Q: The target is a HEPN domain-containing protein from Ignicoccus, possibly just one domain of it: MDAWRKTAEEYLWMADILSTMGRYSGALLLLCHAYDVCMKWRNGDQDKTPFKYVPKECPTLIFPSGDETPEDLVTLDHVIEMSAKVKKCLGLQ

The starting binder is an antibody Fv: VH: QVQLQQPGSELVRPGASVKLSCKASGYTSRIFSIHWVKQRPGQGLEWIGNIDPSDGDTNYNEKFKRKATLTVDTSSNTAYMELSSLTSEDSAVYFCTVGTLNYWGQGTSVTVSS VL: DVVMTQTPLSLPVSLGDQASISCRSSQSYSGLIGLNVLHWYLQKPGQSPKLLIYKATERASGVPDRFSGSGSGTDFTLKISRVEAEDLGVYFCSQYYESRATFGGGTKLEIK

The two are predicted to dock like this:
């Protein structure tokens, strides 16, 4: 289970890099996975089904909507709010 | 476009409690925290706390931790703040705002009077 | 605890003057994600704060280009190139950091 916590932290770090480059859709994707892995760590749940413990916005915002891609739809505000959830789950706040 | 609806005013007695509402309409992401902010007449803004509507998780300013209780009803897209043991110091306008404080309600004026 | 120091507290101007308002944060970006967000607002009497500048530099929708924001780290500035009567009111900055918000004390922009 320590590997699960470490994996979530690694996704958070990768999301930080993408966020500083202004690539918010990729950052959000990684944050959604980080949160899911972190919640699995907290719950002692080794189920590898993706997105078991994520907000509904995660599966919604990682797919296109009409002619708009996730790059068009995801904003820094999404990244900030999801990052806050991941940090709280990891105990880093 | 997000709109936050708050009642205009509440008149309450000292020692009582009041429950303020903030109803969201439009496209409101459930990953955006809902914040509450106090402003006394002629004074600045004080952050009270927030609530994460996705799981009900809260953060409080220590000053308000024993004064305010934040809840959310996701079925009605309504956030609530209950203020307890009211005194004249609680007479203020209370705003709700979302996310990184981008969109603000019009505020509820609470008057604590005998 | 983040402290936002906003100066000046009162800024008397003549219409057409340039105005400059400063916010200083006690903290800068740190840790794994340095996602601090500083916003600027105008509050007119009896109204809620209205977003003027998003993320230190980006004008909100409908905000005239005479408003500009600058700065990074701990030091941020709002400038109004030519003050108009509709610009009068109280200006606030906010910082969003680690799921918490903090406000500057406000700057009243008023006629001399």
């Amino acid at each position: 289970m320590d590997a699960w916590r470490k994996t979530a932290e690694e996704y958070l770090w990768m999301a930080d890099i993408l966020s500083t480059m202004g690539r918010y859709s990729g950052a959000l994707l990684l944050l959604c996975h980080a949160y899911d892995v972190c919640m699995k760590w907290r719950n002692g749940d080794q189920d590898k089904t993706p997105f078991k413990y994520v907000p509904k916005e995660c599966p919604t915002l990682i797919f296109p909507s009409g002619d708009e891609t996730p790059e068009d739809l995801v904003t820094l505000d999404h990244v900030i709010e999801m990052s806050a959830k991941v940090k709280k789950c990891l105990g880093l706040q | 476009q997000v709109q936050l609806q708050q009642p205009g005013s509440e008149l309450v007695r000292p020692g009582a409690s009041v429950k303020l509402s903030c109803k969201a309409s439009g496209y409101t992401s459930r990953i955006f925290s809902i914040h509450w902010v106090k402003q006394r007449p002629g004074q600045g803004l004080e952050w009270i706390g927030n609530i994460d509507p996705s799981d009900g998780d809260t953060n409080y300013n220590e000053k308000f931790k024993r004064k305010a209780t934040l809840t959310v009803d996701t079925s009605s897209n309504t956030a609530y703040m209950e203020l307890s043991s009211l005194t004249s110091e609680d007479s203020a306008v209370y705003f709700c705002t979302v996310g990184t404080l981008n969109y603000w309600g019009q505020g509820t004026s609470v008057t604590v009077s005998s | 605890d983040v402290v936002m120091t906003q100066t000046p507290l009162s800024l008397p101007v003549s219409l057409g003057d340039q105005a400059s308002i400063s916010c200083r944060s006690s903290q800068s970006y740190s840790g794994l994600i340095g996602l601090n967000v500083l916003h600027w607002y105008l509050q007119k009497p009896g109204q809620s704060p209205k977003l003027l500048i998003y993320k230190a530099t980006e004008r909100a929708s409908g905000v005239p280009d005479r408003f500009s924001g600058s700065g990074s780290g701990t030091d941020f500035t709002l400038k109004i190139s030519r003050v108009e009567a509709e610009d009068l009111g109280v200006y606030f900055c906010s910082q969003y950091y680690e799921s918490r918000a903090t406000f500057g004390g406000g700057t009243k922009l008023e006629i001399k």

Where does it sit on the target?

A: On a largely helical surface, with Asp77, Ile80 and Glu81 at its centre, Lys85 and Lys88 further along, and a loop from Pro55 to Glu57 nearby. All structures and binding outcomes here are computed, not measured. Numbering runs sequentially along each chain, not by an antibody scheme, and residues without a heavy-chain or light-chain label are the target's.

Q: What does heavy-chain S29R do?

A: Predicted binding is greatly reduced. The serine, in CDR-H1, rests against the target's Glu57 and hydrogen-bonds to it. Arginine might seem a natural partner for glutamate, but the model cannot place this candidate reliably, so poor room for the longer side chain is only a guess.

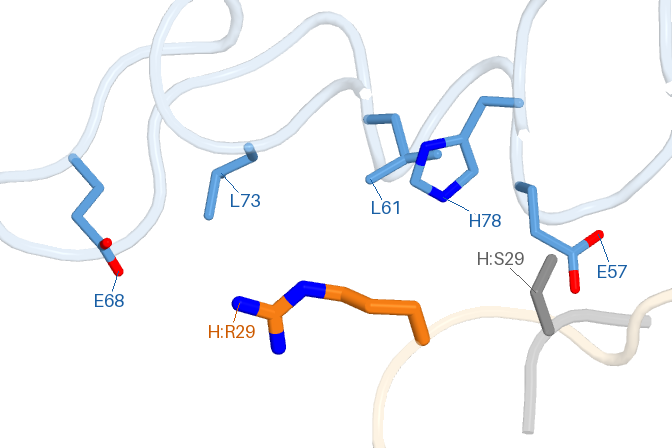
Heavy-chain S29R is overlaid on the earlier pose near target Glu57 and His78, with the old side chain gray, the new one orange and target residues blue. Only one of the repeated predictions is pictured each time, with dashes for its possible hydrogen bonds; the text follows the consensus of the predictions, so the two can differ.

Q: And heavy-chain S33E?

A: By the model, this candidate is far less likely to bind. The CDR-H1 serine hydrogen-bonds to Glu81 through both backbone and side chain. No dependable structure emerges with glutamate, which would presumably put one negative charge against another.

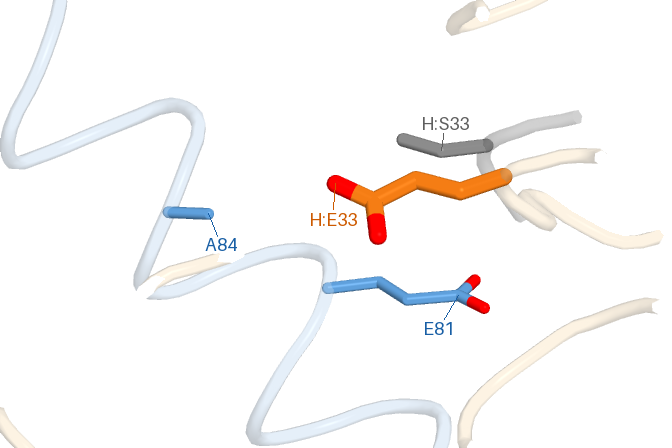
Heavy-chain S33E is shown with target Glu81 and Ala84.

Q: How does light-chain V37L fare?

A: The modelled interface deteriorates, so the starting design remains the baseline. Either side chain at this CDR-L1 position touches Ile80, but elsewhere heavy-chain Ile31 loses contact with His78. The extra carbon may shift how the Fv sits.

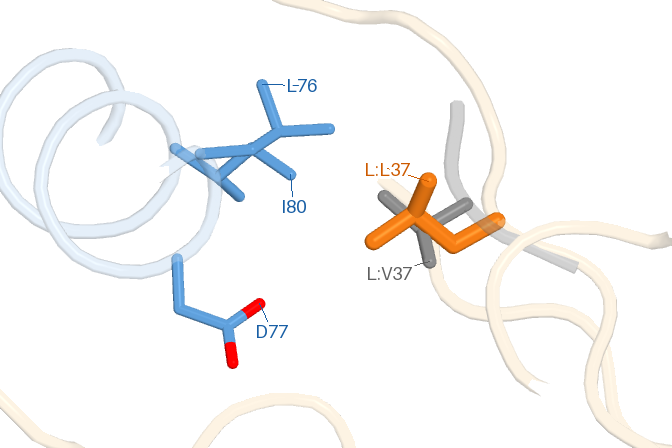
Light-chain V37L appears beside target Leu76, Asp77 and Ile80.

Q: What about heavy-chain R30H/S54D?

A: Predicted binding is improved, and this becomes the baseline. In CDR-H1, histidine keeps the backbone hydrogen bond to Glu57 while removing arginine's positive charge from beside Lys56. In CDR-H2, aspartate turns serine's hydrogen bond to Lys85 into a salt bridge and also meets Pro55. Both changes plausibly suit the nearby lysines, but neither can be credited alone.

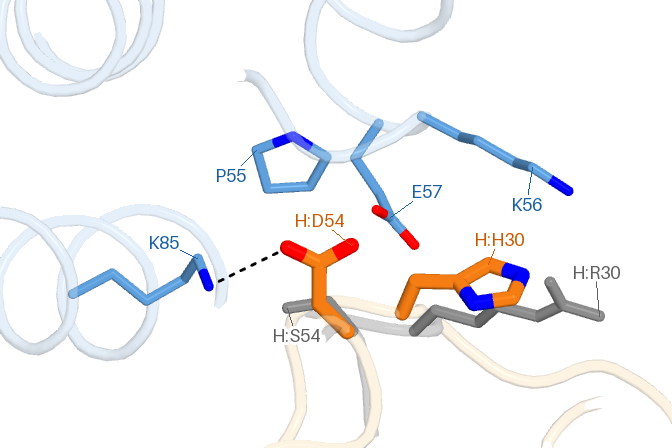
Heavy-chain R30H/S54D is shown with target Pro55, Lys56, Glu57 and Lys85.

Q: What happens with heavy-chain N59R/G99P?

A: The modelled interface deteriorates sharply. In the baseline, the CDR-H2 asparagine hydrogen-bonds to Lys88, and the CDR-H3 glycine only grazes Glu81. The candidate has no trustworthy pose. Arginine could repel the lysine, or proline could distort the loop, and their effects cannot be separated.

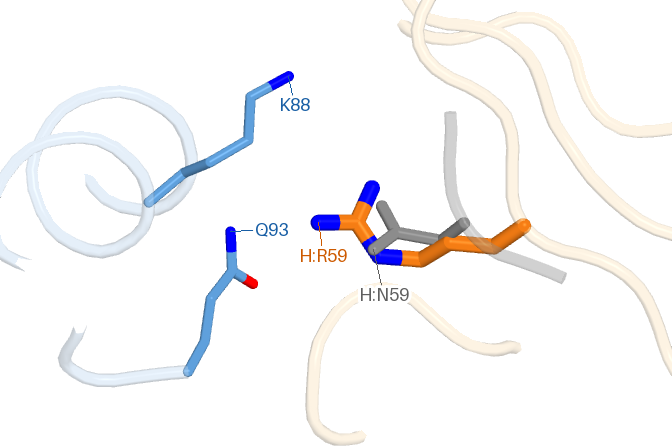
Heavy-chain N59R is drawn near target Lys88 and Gln93.

Q: And light-chain I33L?

A: This candidate is more likely to bind, by the model, and the substitution is carried forward. The CDR-L1 leucine keeps isoleucine's contacts with Ala15, Asp16 and Ser83, trading Leu31 and Val79 for Leu12. Its backbone hydrogen-bonds to Lys87 as well as Asp16, and light-chain Leu35 gains contact with Ile80. Since size is unchanged, the different branching probably seats the loop better.

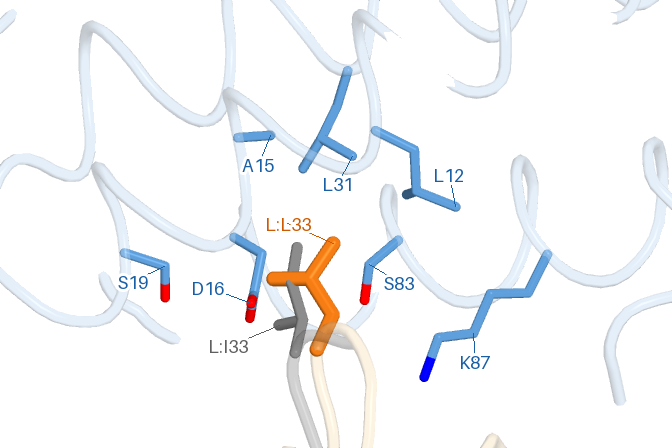
Light-chain I33L is shown among target Leu12, Ala15, Asp16, Ser83 and Lys87.

Q: What comes of heavy-chain D54W/T58W?

A: Predicted binding is reduced. In CDR-H2, heavy-chain Trp54 lies against Tyr35, Val54, Pro55 and Lys85 and hydrogen-bonds to Tyr35, while heavy-chain Trp58, like the threonine, hardly reaches Lys88. However, the salt bridges from heavy-chain positions 54 and 55 to Lys85 disappear, as does heavy-chain Asn59's bond to Lys88. The added packing apparently cannot make up for them.

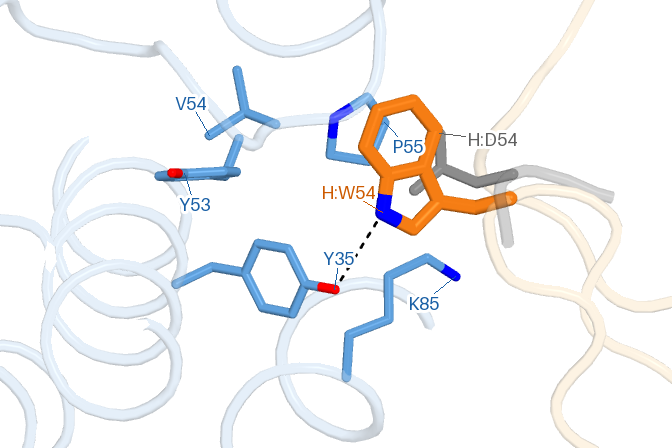
Heavy-chain D54W appears with target Tyr35, Val54, Pro55 and Lys85.

Q: How about heavy-chain D57T with light-chain L33F?

A: The model makes this pair less likely to bind. In CDR-H2, threonine offers Lys88 a hydrogen bond in place of a salt bridge, although heavy-chain Asp52 picks up a bridge to that lysine. The phenylalanine reaches further, to Ser19, Leu31 and Val79, but loses the backbone bond to Lys87. Heavy-chain Asp55 and heavy-chain Asn59 also lose their lysine partners. Either substitution could be responsible.

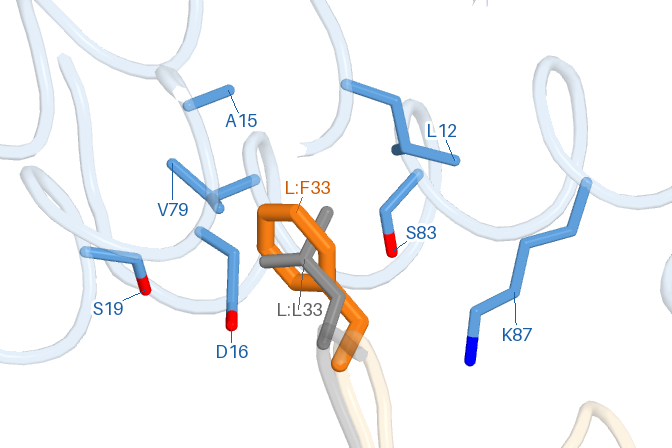
Light-chain L33F is shown among target Leu12, Asp16, Ser19, Val79 and Lys87.

Q: What does light-chain L35G do?

A: The modelled interface deteriorates. This CDR-L1 leucine covers Leu76, Val79 and Ile80, whereas glycine makes no lasting contact. Uncovering that hydrophobic patch, and perhaps loosening the loop, is the likely cost. CDR-H2 contacts with Lys85 and Lys88 also shift.

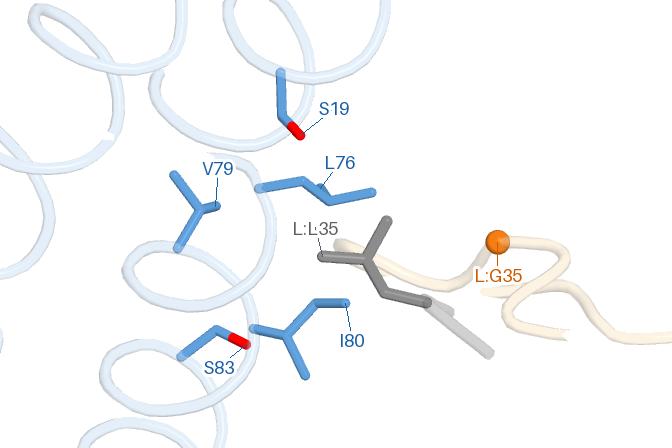
Light-chain L35G is drawn with target Leu76, Val79 and Ile80.

Q: And heavy-chain T28I?

A: The modelled interface improves, making this the baseline. Threonine and isoleucine alike only brush Glu57, so direct contact does not explain it. Their CDR-H1 neighbours do change: heavy-chain Tyr27 now touches and hydrogen-bonds to Glu57, and heavy-chain Ile31 reaches the target's Leu28. That suggests an indirect effect on loop shape.

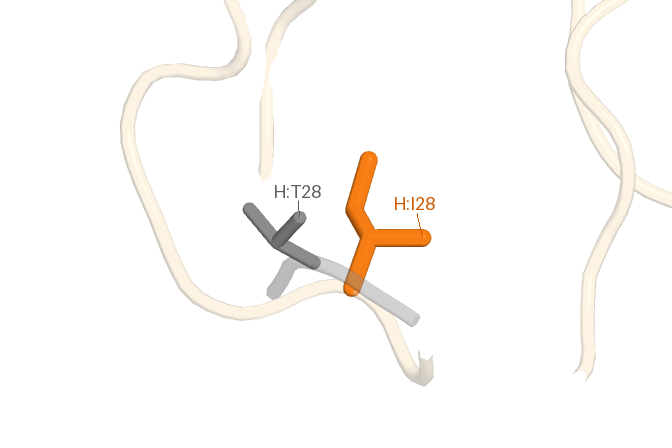
Heavy-chain T28I is shown with no target residue close enough to draw.

Q: How does heavy-chain H30K/D54V fare?

A: Predicted binding is strongly reduced. Lysine keeps the backbone bond to Glu57 but returns a positive charge to where histidine lies against Lys56. Valine scarcely meets Pro55 and cannot form a salt bridge to Lys85, and heavy-chain Asp55 loses its bonds to Tyr35 and Lys85. Poorer charge matching is a reasonable reading, though each substitution's share is unknown.

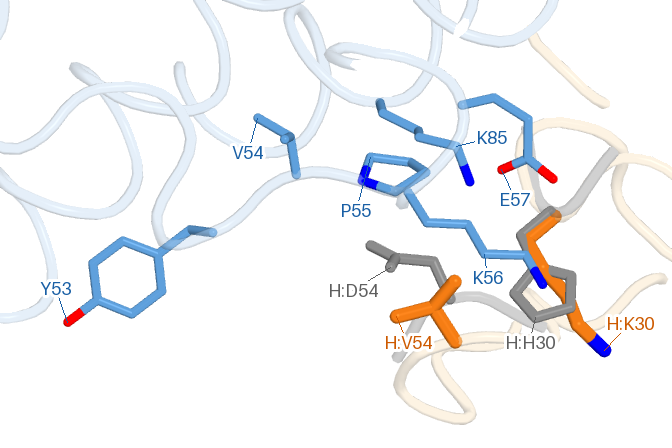
Heavy-chain H30K/D54V appears with target Pro55, Lys56, Glu57 and Lys85.

Q: What about heavy-chain F32Q?

A: It is much less likely to bind, by the model. The CDR-H1 phenylalanine lies across Asp77, His78 and Glu81, while glutamine only skims Glu81, and heavy-chain Ile31 loses Leu28. Even polar target residues offer packing surface, which a flexible amide seems to cover poorly.

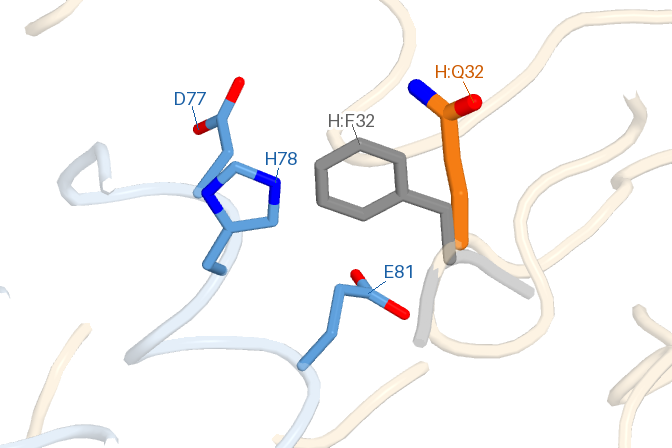
Heavy-chain F32Q is shown against target Asp77, His78 and Glu81.

Q: What happens with heavy-chain T100N?

A: Predicted binding is reduced by a wide margin. The CDR-H3 threonine does two jobs, hydrogen-bonding to Asp77 while pressing against both Asp77 and Ile80. Asparagine preserves the Asp77 contacts but gives up Ile80, probably for lack of threonine's methyl group. Further away, heavy-chain Ile31 parts from Leu28 and His78, and heavy-chain Asp54 loses its salt bridge to Lys85, suggesting a wider disturbance of the fit.

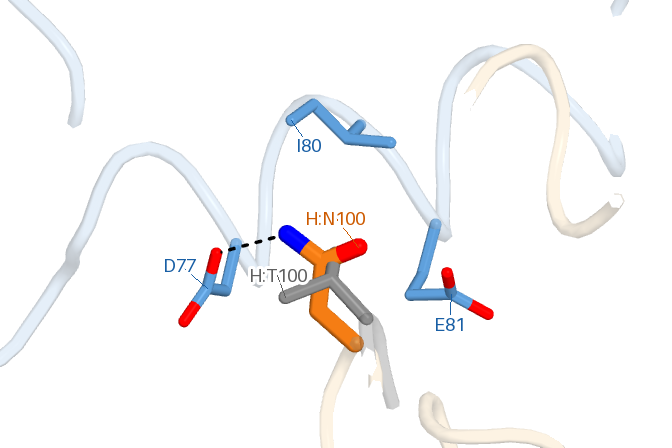
Heavy-chain T100N is drawn with target Asp77, Ile80 and Glu81.

Q: And heavy-chain F32H?

A: The modelled interface deteriorates greatly. Histidine retains phenylalanine's contact with Asp77 and His78 but not Glu81, and heavy-chain Ile31 again loses Leu28. A ring alone appears insufficient, and both candidates at this position point to phenylalanine's size and nonpolar character.

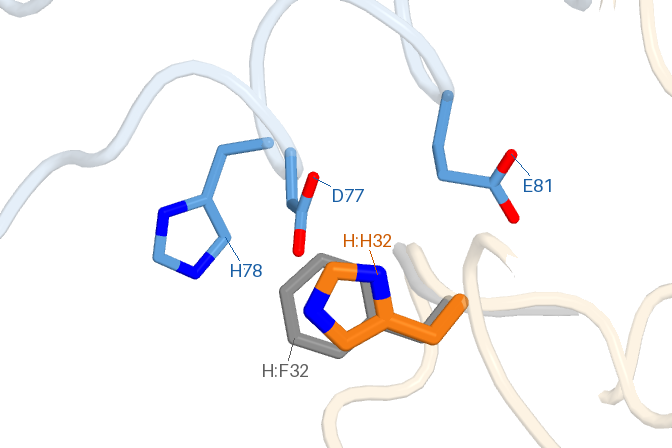
Heavy-chain F32H appears beside target Asp77, His78 and Glu81.

Q: How about heavy-chain S33D?

A: By the model, it is less likely to bind. Aspartate keeps the backbone bond to Glu81, but serine's side-chain hydrogen bond gives way to two negative charges close together. It does gain a salt bridge to Lys85, yet heavy-chain Asp54 and heavy-chain Asp55 both lose theirs, and the latter also lets go of Tyr35. Repulsion from Glu81 would account for both acids tried here.

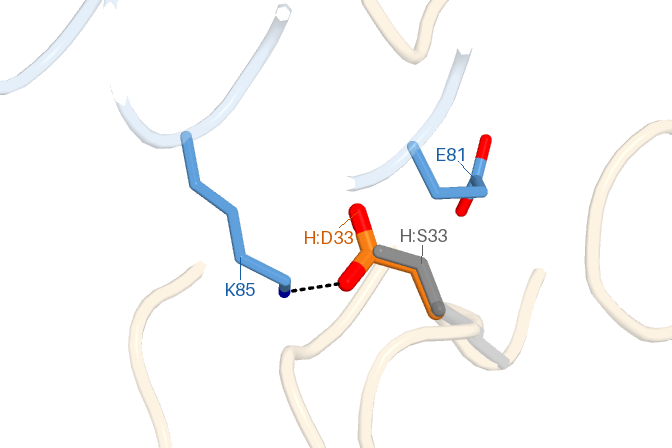
Heavy-chain S33D is shown with target Glu81 and Lys85.

Q: What does heavy-chain N102K do?

A: Predicted binding is essentially unchanged, and the baseline keeps its asparagine. Lysine at this CDR-H3 position converts a hydrogen bond to Asp77 into a salt bridge, while light-chain Lys55 loses touch with Leu76. The gain and the loss may roughly cancel.

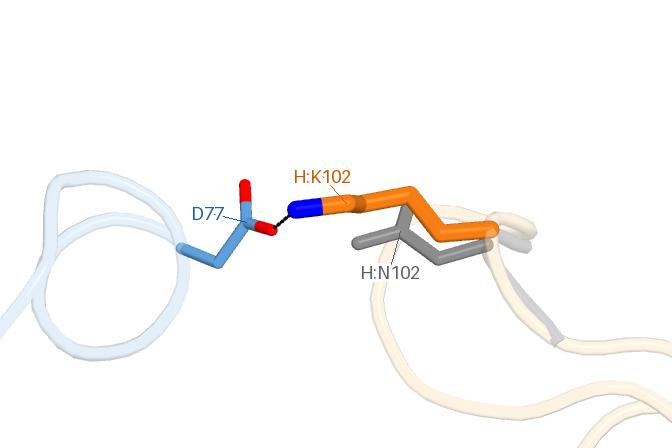
Heavy-chain N102K is drawn next to target Asp77.

Q: Which design comes out best overall?

A: The one with heavy-chain T28I/R30H/S54D and light-chain I33L. Its predicted binding is greatly improved over the start, and the model is confident of its interface. Its sequence is: VH: QVQLQQPGSELVRPGASVKLSCKASGYISHIFSIHWVKQRPGQGLEWIGNIDPDDGDTNYNEKFKRKATLTVDTSSNTAYMELSSLTSEDSAVYFCTVGTLNYWGQGTSVTVSS VL: DVVMTQTPLSLPVSLGDQASISCRSSQSYSGLLGLNVLHWYLQKPGQSPKLLIYKATERASGVPDRFSGSGSGTDFTLKISRVEAEDLGVYFCSQYYESRATFGGGTKLEIK

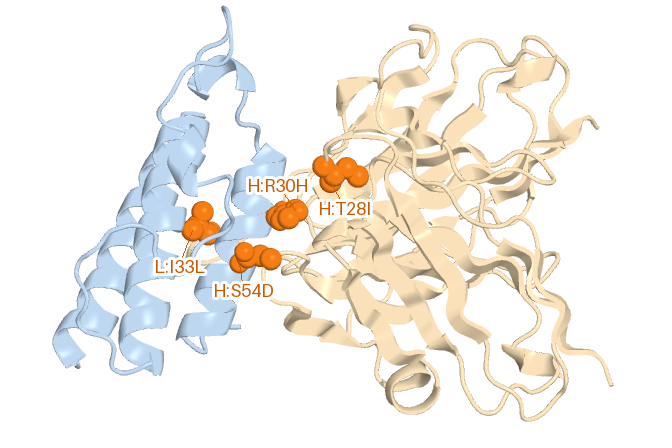
The whole final complex is shown with the target pale blue, the binder pale orange and the side chains that differ from the start as orange spheres.

Q: So what does this target want from a binder?

A: At the centre, the predictions favor a close fit to Asp77, Ile80 and Glu81: a nonpolar aromatic ring at heavy-chain 32, a small neutral hydrogen-bond donor at heavy-chain 33, and threonine's mix of hydroxyl and methyl at heavy-chain 100. Heavy-chain 102 accepts asparagine or lysine as a partner for Asp77.

Around Lys85 and Lys88 they favor an acidic CDR-H2, with aspartates at heavy-chain 52, 54, 55 and 57 and asparagine at heavy-chain 59, though the substitutions in that loop all came in pairs. Near Lys56 and Glu57 they favor isoleucine, serine and histidine at heavy-chain 28, 29 and 30. In CDR-L1 they favor aliphatic side chains of a particular shape: leucine at light-chain 33 and 35, and valine at light-chain 37.

The predictions argue against acids facing Glu81, arginine at heavy-chain 29, polar replacements for heavy-chain Phe32 and uncovering Ile80. More tentatively, they also argue against positive charges beside the target's lysines and against trading salt bridges for bulk.